# Fitting a helical minibinder to an anti-sigma factor antagonist

A binding site that mixes hydrophobic and charged groups poses a chemical problem: the binder has to cover the nonpolar surface without stripping water from polar groups and leaving them unpartnered. The target here, an anti-sigma factor antagonist from Spirochaetia, presents such a site. Its helices expose phenylalanine, isoleucine, valine and leucine alongside arginines, while adjoining loops offer a tyrosine, a glutamate and polar backbone atoms.

Target sequence: MLDHKVRDGVLIVYLKGRLDVSIANEVEENLNDLIDNQGHKKVILNMQEVDYMSSSGFRACISTLRKLNSKEGALKISNIKPAVKRIFDVIELTSLFDICETEDEALKSF

The starting design is an 82-residue minibinder: HFTEEELDRIIWRALAYLVDAFTRAAAVFAGQEPTTEEVIAQMTGEEQEALRLFRLYLRYLKRGDEAGVRAALEAVHRVFQQ

This is the structural model for those sequences.
Amino acid sequence: MLDHKVRDGVLIVYLKGRLDVSIANEVEENLNDLIDNQGHKKVILNMQEVDYMSSSGFRACISTLRKLNSKEGALKISNIKPAVKRIFDVIELTSLFDICETEDEALKSF
Amino acid sequence: HFTEEELDRIIWRALAYLVDAFTRAAAVFAGQEPTTEEVIAQMTGEEQEALRLFRLYLRYLKRGDEAGVRAALEAVHRVFQQ
Repeated sequence: MLDHKVRDGVLIVYLKGRLDVSIANEVEENLNDLIDNQGHKKVILNMQEVDYMSSSGFRACISTLRKLNSKEGALKISNIKPAVKRIFDVIELTSLFDICETEDEALKSF
Repeated sequence: HFTEEELDRIIWRALAYLVDAFTRAAAVFAGQEPTTEEVIAQMTGEEQEALRLFRLYLRYLKRGDEAGVRAALEAVHRVFQQ
């Protein structure tokens, strides 16, 4: 079960730990439910407590972005630690994702 | 042509491949602070081509260009068949 809350009509999801294959699949599955079945279209992934992302974690982020875009929603990512951000940078995922320094900045930019 | 499931598998495989390749290339510079470009230069030609094509896929994805997305992923797949 993903730790999450709603602020000003925006779903904020708090990802934690090391996003390996099994955790990334669970994250994606829960996000699909929140988006498809509960109808959330504006989502922030807060990564303050994410220390490492495997390729599965990045795939889950891309899949979620594609889903939200197909529903005319939006995905923002906040509070990325430097080590994780470096991989985003090299693959040029920073040009794909709307990355904000803080949760509040991400929330206000909707 | 590829199904949505097959395209997803190509994306997943490419991500795993590139993350591992970049991590390995970066390890060459242990104790240094290389630029991203210096690390990419340590990747093999195939790895660099896969990175270029994956970046192209991401750019088409951002533009909503469905045909471009599929073409880029098919090109990535062909790199893996070499």

At the start, binder helix 1 lays W12, L15, V19 and F22 across target S55, F58, R59, I87 and V90, while its E4 and D8 form salt bridges with target R66. Helix 2 touches target V90. Helix 3 covers target I91, L93 and L96, and pairs its own R55 and R59 with target E92.

All the complexes described here are computer models, and the binding outcomes are predictions drawn from them, with nothing measured. Each variant adds a mutation to the running best, initially the starting design, and is compared with it.

## 1. T36->E

Per the model, binding after T36->E moves neither up nor down. In binder helix 2, glutamate rests against target V90 as threonine does, and binder L51 gains contact with target I91. The position seems to tolerate a longer, charged side chain without profiting from it, so T36 stays.

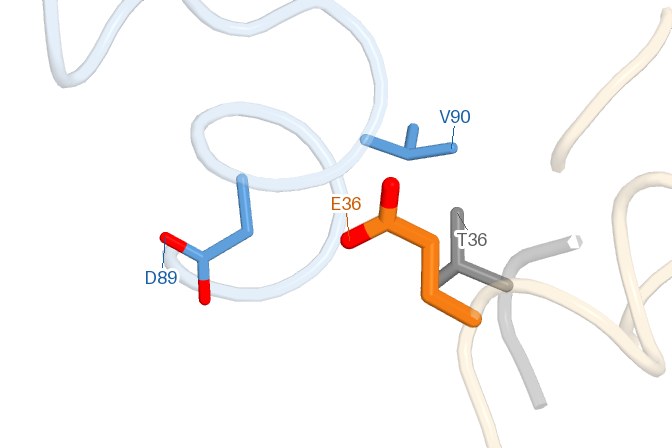
The T36->E mutation beside target D89 and V90, with the old side chain gray, the new one orange and target residues blue. Dashes in these pictures mark polar contacts in a single prediction; only those that persist from model to model count as bonds in the text.

## 2. T23->R

When T23->R is assessed, the binder is predicted to outperform the running best by a wide margin. Threonine at this helix 1 position has no lasting contact with the target. Arginine lies against target Y52 and I87, and hydrogen-bonds to Y52 and the backbone of M53. Binder P34 also gains a backbone hydrogen bond to target R86.

The likely advantage is a polar tip on a side chain long enough to reach the target's loop. R23 is carried forward.

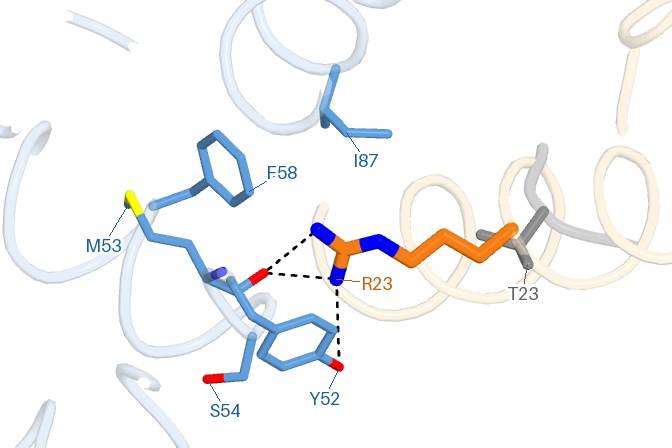
The T23->R mutation with target Y52, M53, S54, F58 and I87.

## 3. A16->N

With A16->N in place, the binder is predicted to underperform the running best. Alanine in helix 1 only grazes target S55, whereas asparagine presses against it and forms a hydrogen bond. Binder V19 and L51 also gain contacts with target F58 and I91, respectively.

These additions do not explain the decline, although an amide can cost more to dehydrate than its hydrogen bond repays. A16 stays.

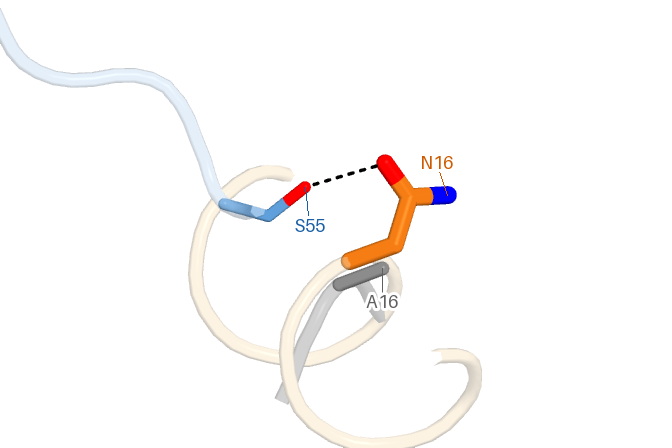
The A16->N mutation beside target S55.

## 4. I11->M

Modelled binding moves upward after I11->M. Both side chains, on helix 1, merely brush target R66. Elsewhere, binder V19 gains contact with target F58, binder L15 loses contact with target R59, and binder R23 gives up its hydrogen bond to target Y52.

The contacts offer no clear cause. Methionine generally suits a helix better than beta-branched isoleucine, which could help indirectly. M11 joins R23 in the running best.

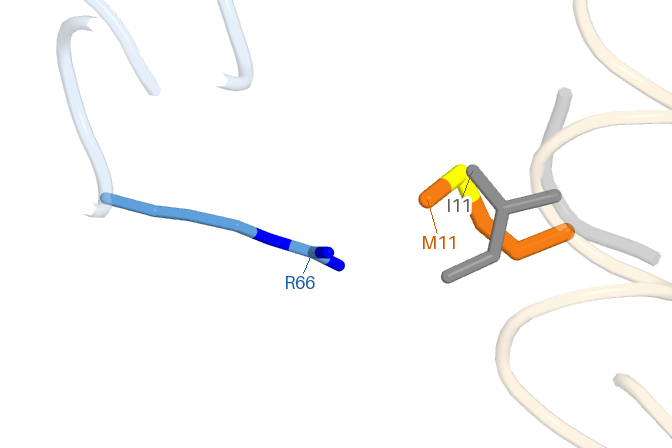
The I11->M mutation near target R66.

## 5. A16->N

Assessed again, now alongside M11, A16->N underperforms the running best in the prediction. Asparagine once more replaces alanine's glancing touch on target S55 with closer packing and a hydrogen bond. The same result in both backgrounds suggests a local mismatch, and A16 is retained.

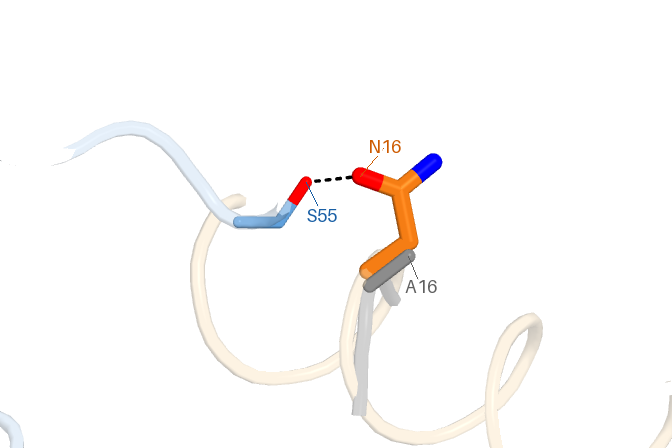
The A16->N mutation and target S55.

## 6. V19->S

With V19->S in place, predicted binding falls far below that of the running best. Valine in helix 1 sits against target S55 and F58, which serine scarcely reaches. Binder R23 also loses contact with target I87, though binder Y57 gains a hydrogen bond to target R66.

A small hydroxyl-bearing side chain probably covers the target's phenyl ring poorly compared with valine's methyl groups. V19 stays.

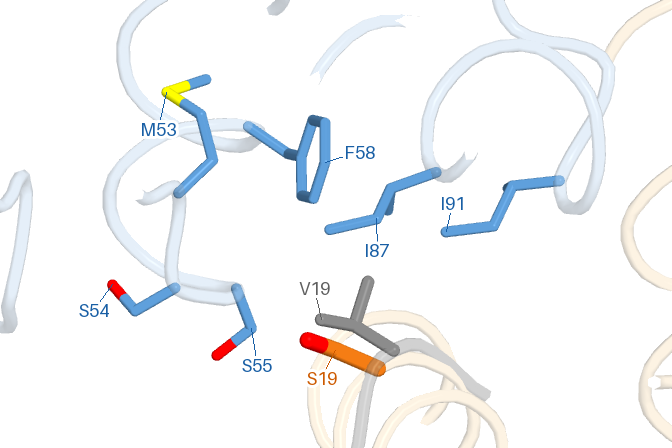
The V19->S mutation among target M53, S54, S55, F58, I87 and I91.

## 7. R23->Q

Per the model, R23->Q leaves binding about level with the running best. Glutamine preserves arginine's packing against target Y52 and I87 and its hydrogen bond to the M53 backbone, and adds a hydrogen bond to Y52. The backbone of binder T35 loses its bond to target R86.

Positive charge therefore seems dispensable here, provided a long polar side chain reaches the loop. The running best keeps R23.

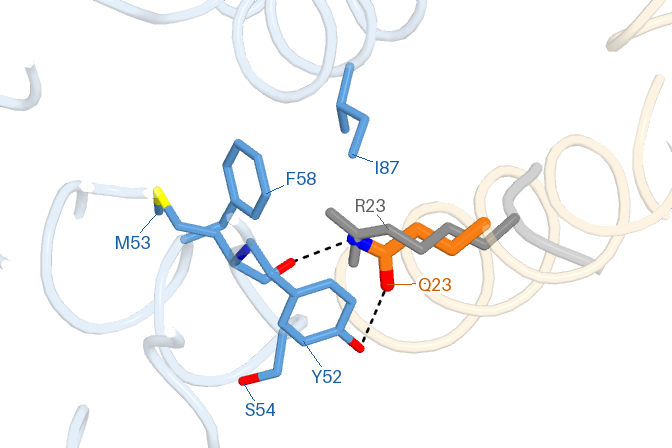
The R23->Q mutation with target Y52, M53, S54, F58 and I87.

## 8. W12->F

On assessment, W12->F is predicted to underperform the running best. Phenylalanine in helix 1 still lies against target R59 and I62, as tryptophan does, and binder R23 regains its hydrogen bond to target Y52.

Since position 12 keeps its partners, the difference may lie in coverage: tryptophan offers a broader face to the target's arginine and isoleucine. W12 stays.

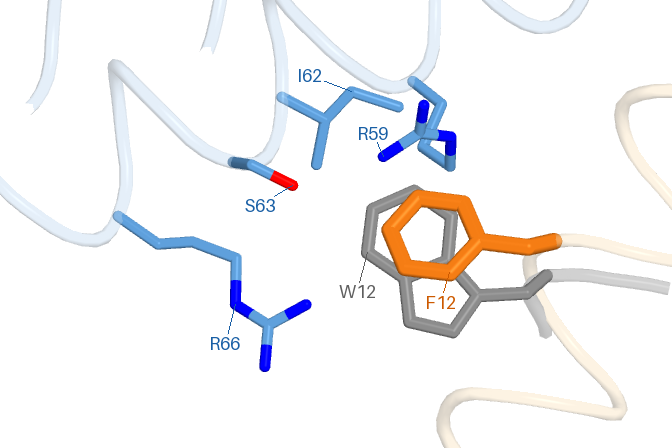
The W12->F mutation with target R59, I62, S63 and R66.

## 9. W12->Q

With W12->Q in place, the binder is expected to bind less well than the running best. Glutamine keeps contact with target R59 but loses I62. Binder M11 and L15 pick up target R59, while other losses include the salt bridge from binder D8 to target R66.

A narrow, polar side chain appears to be a poor substitute for the broad ring, and W12 is retained.

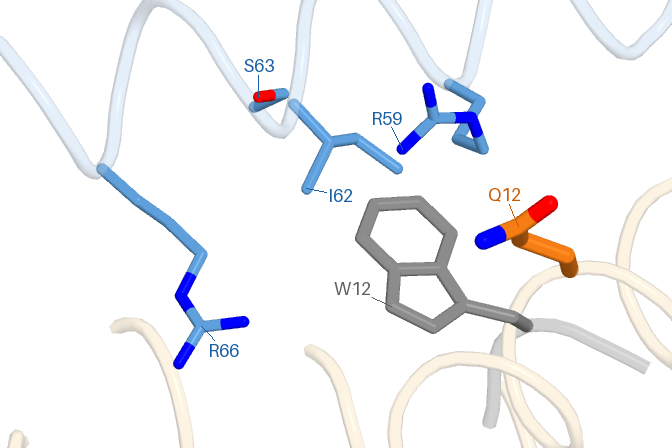
The W12->Q mutation beside target R59, I62, S63 and R66.

## 10. R23->M

Computed binding moves sharply downward after R23->M. Methionine still reaches target Y52 and I87, but the hydrogen bond to the target's M53 backbone disappears.

This comparison helps separate packing from polarity. Arginine and glutamine make that bond and fare similarly, whereas threonine and methionine lack it and fare far worse than arginine. The backbone bond is thus probably the main contribution of R23, which stays.

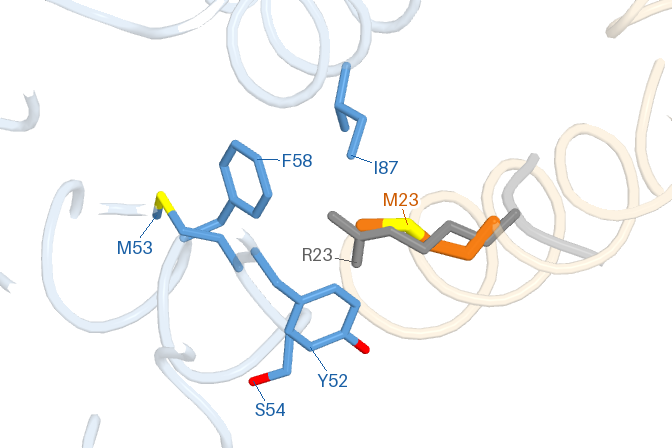
The R23->M mutation with target Y52, M53, S54, F58 and I87.

## 11. L15->F

Assessed in the model, L15->F greatly underperforms the running best. Leucine in helix 1 rests on target F58, and phenylalanine extends to target S55 and I91 as well. However, binder V19 trades target S55 and F58 for I87, and binder D8 loses its salt bridge to target R66.

The ring seems to make room for itself at its neighbours' expense, perhaps shifting how the helix sits. L15 stays.

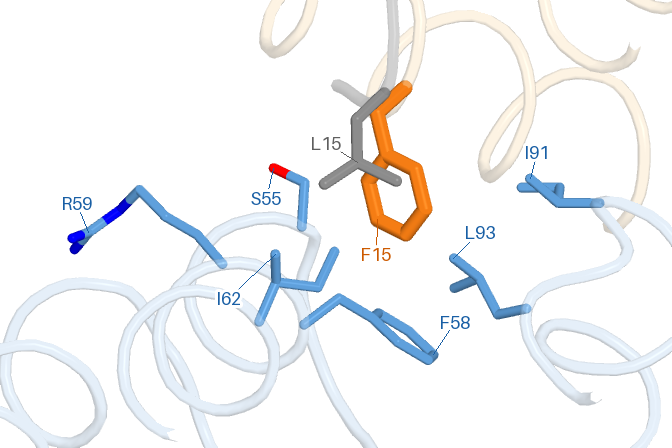
The L15->F mutation among target S55, F58, R59, I62, I91 and L93.

## 12. R55->L

With R55->L in place, the binder is predicted to fall far short of the running best. Arginine in helix 3 lies along target E92, forms a salt bridge with it and hydrogen-bonds to the backbone of target V90. Leucine touches target I91 and E92 but can make neither polar interaction. Binder F54 also loses target I91, and binder L58 loses target I91 and L93.

The arginine probably holds helix 3 where its hydrophobic neighbours can pack. Binder R55 is retained.

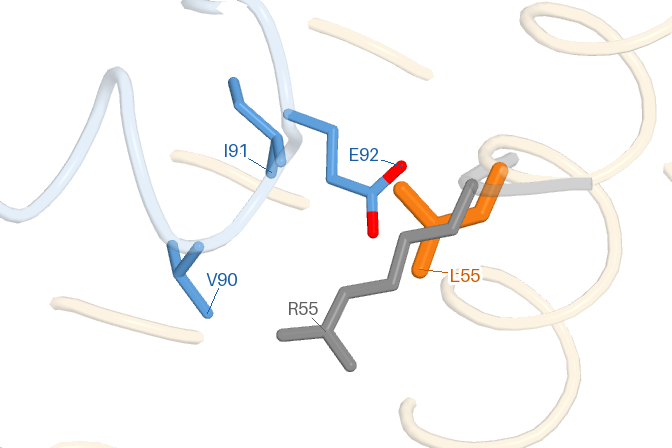
The R55->L mutation beside target V90, I91 and E92.

## 13. L58->I

Per the model, binding after L58->I is about unchanged. Leucine in helix 3 touches target I91, E92, L93 and L96, of which isoleucine keeps E92 and L96. Binder V19 meanwhile gains target I87. A similarly sized hydrophobic residue appears adequate despite its different branching, and the running best keeps L58.

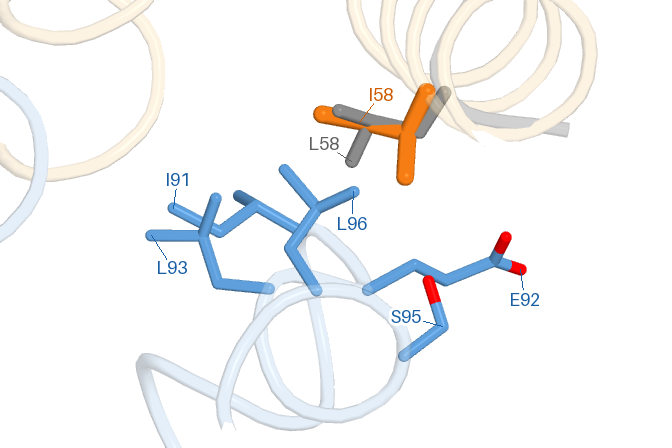
The L58->I mutation with target I91, E92, L93, S95 and L96.

## 14. W12->D

When W12->D is assessed, predicted binding is weaker than for the running best. Aspartate stays against target R59 and forms a salt bridge with it, but gives up tryptophan's contact with target I62. Among mixed changes elsewhere, binder F22 and T35 lose their contacts with target R86.

Charge pairing apparently cannot replace the coverage of a large ring, perhaps because water competes for exposed charges. W12 stays.

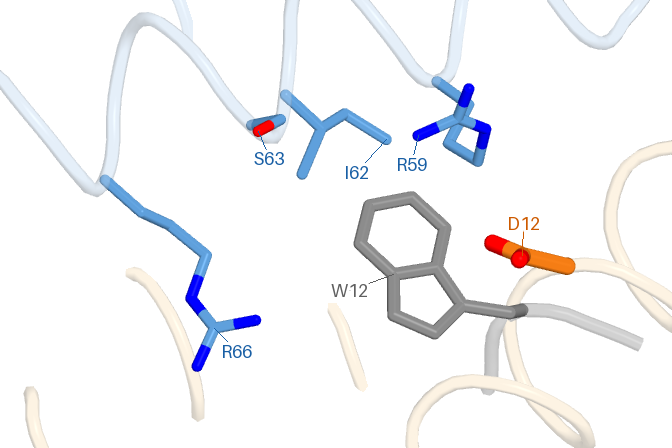
The W12->D mutation with target R59, I62, S63 and R66.

## 15. F22->T

With F22->T in place, the binder is predicted to outperform the running best. Threonine in helix 1 keeps phenylalanine's contacts with target I87 and V90 but releases R86. Binder L18 now reaches target I91, and binder V19 gains target I87 as R23 loses it. Binder P34 and T35 lose their backbone hydrogen bonds to target R86, which packs against P34 instead.

Removing the bulky ring may let neighbouring hydrophobic residues settle closer to the target. T22 is carried forward.

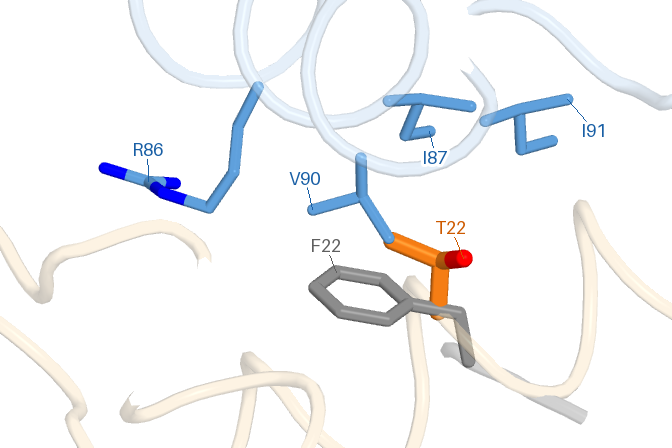
The F22->T mutation with target R86, I87, V90 and I91.

## 16. I40->M

Modelled binding moves neither up nor down after I40->M. In the running best, this helix 2 isoleucine only skims target V90, and methionine does the same. The position appears peripheral, and I40 stays.

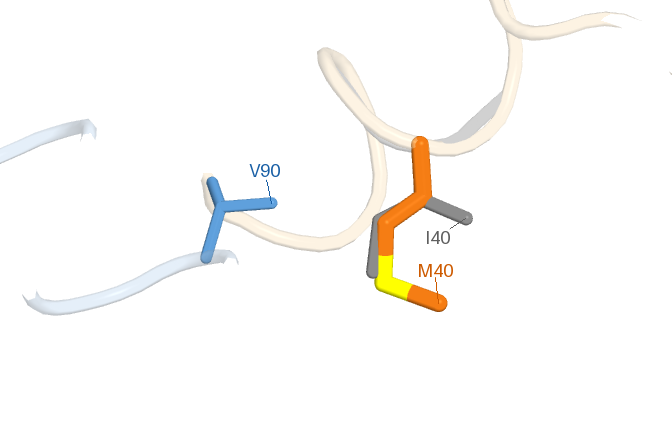
The I40->M mutation near target V90.

## The overall best design

Variant 15, which combines I11->M, F22->T and T23->R, is the overall best. It is predicted to bind far better than the starting design, and its interface is modelled with confidence.

Final sequence: HFTEEELDRIMWRALAYLVDATRRAAAVFAGQEPTTEEVIAQMTGEEQEALRLFRLYLRYLKRGDEAGVRAALEAVHRVFQQ

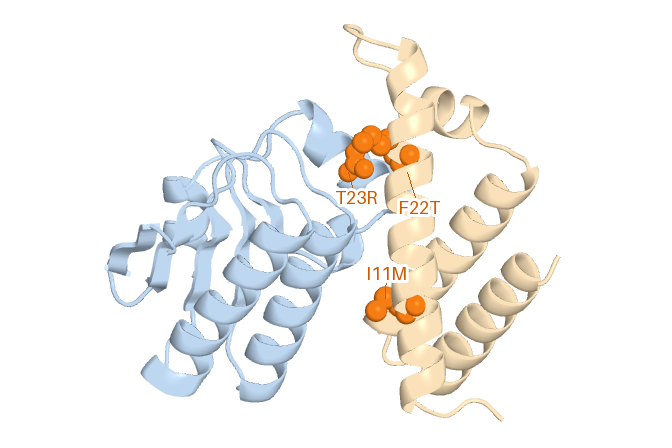
The whole final complex, with the target pale blue, the binder pale orange and the side chains that differ from the start shown as orange spheres.

## What this target wants from a binder

The predictions favor closely fitted hydrophobic side chains along binder helix 1: tryptophan at 12 over target R59 and I62, leucine at 15 against target F58, and valine at 19 against target S55, F58 and I87. They prefer compact threonine to phenylalanine at 22 and, for less clear reasons, methionine to isoleucine at 11.

They also favor polar side chains that reach the target's backbone: arginine or glutamine at binder position 23 for target M53, and arginine at binder position 55 for target V90 and the neighbouring E92 carboxylate. Leucine or isoleucine serves at binder position 58, and positions 36 and 40 tolerate the mutations tried. Salt bridges from binder D8 to target R66 and from binder R59 to target E92 remain in the final model, though no variant tests them directly.

The changes to avoid, according to the predictions, are a smaller residue at binder position 12, phenylalanine at 15, asparagine for alanine at 16, serine at 19, and nonpolar replacements at 23 or 55. A new contact is best judged together with what it displaces.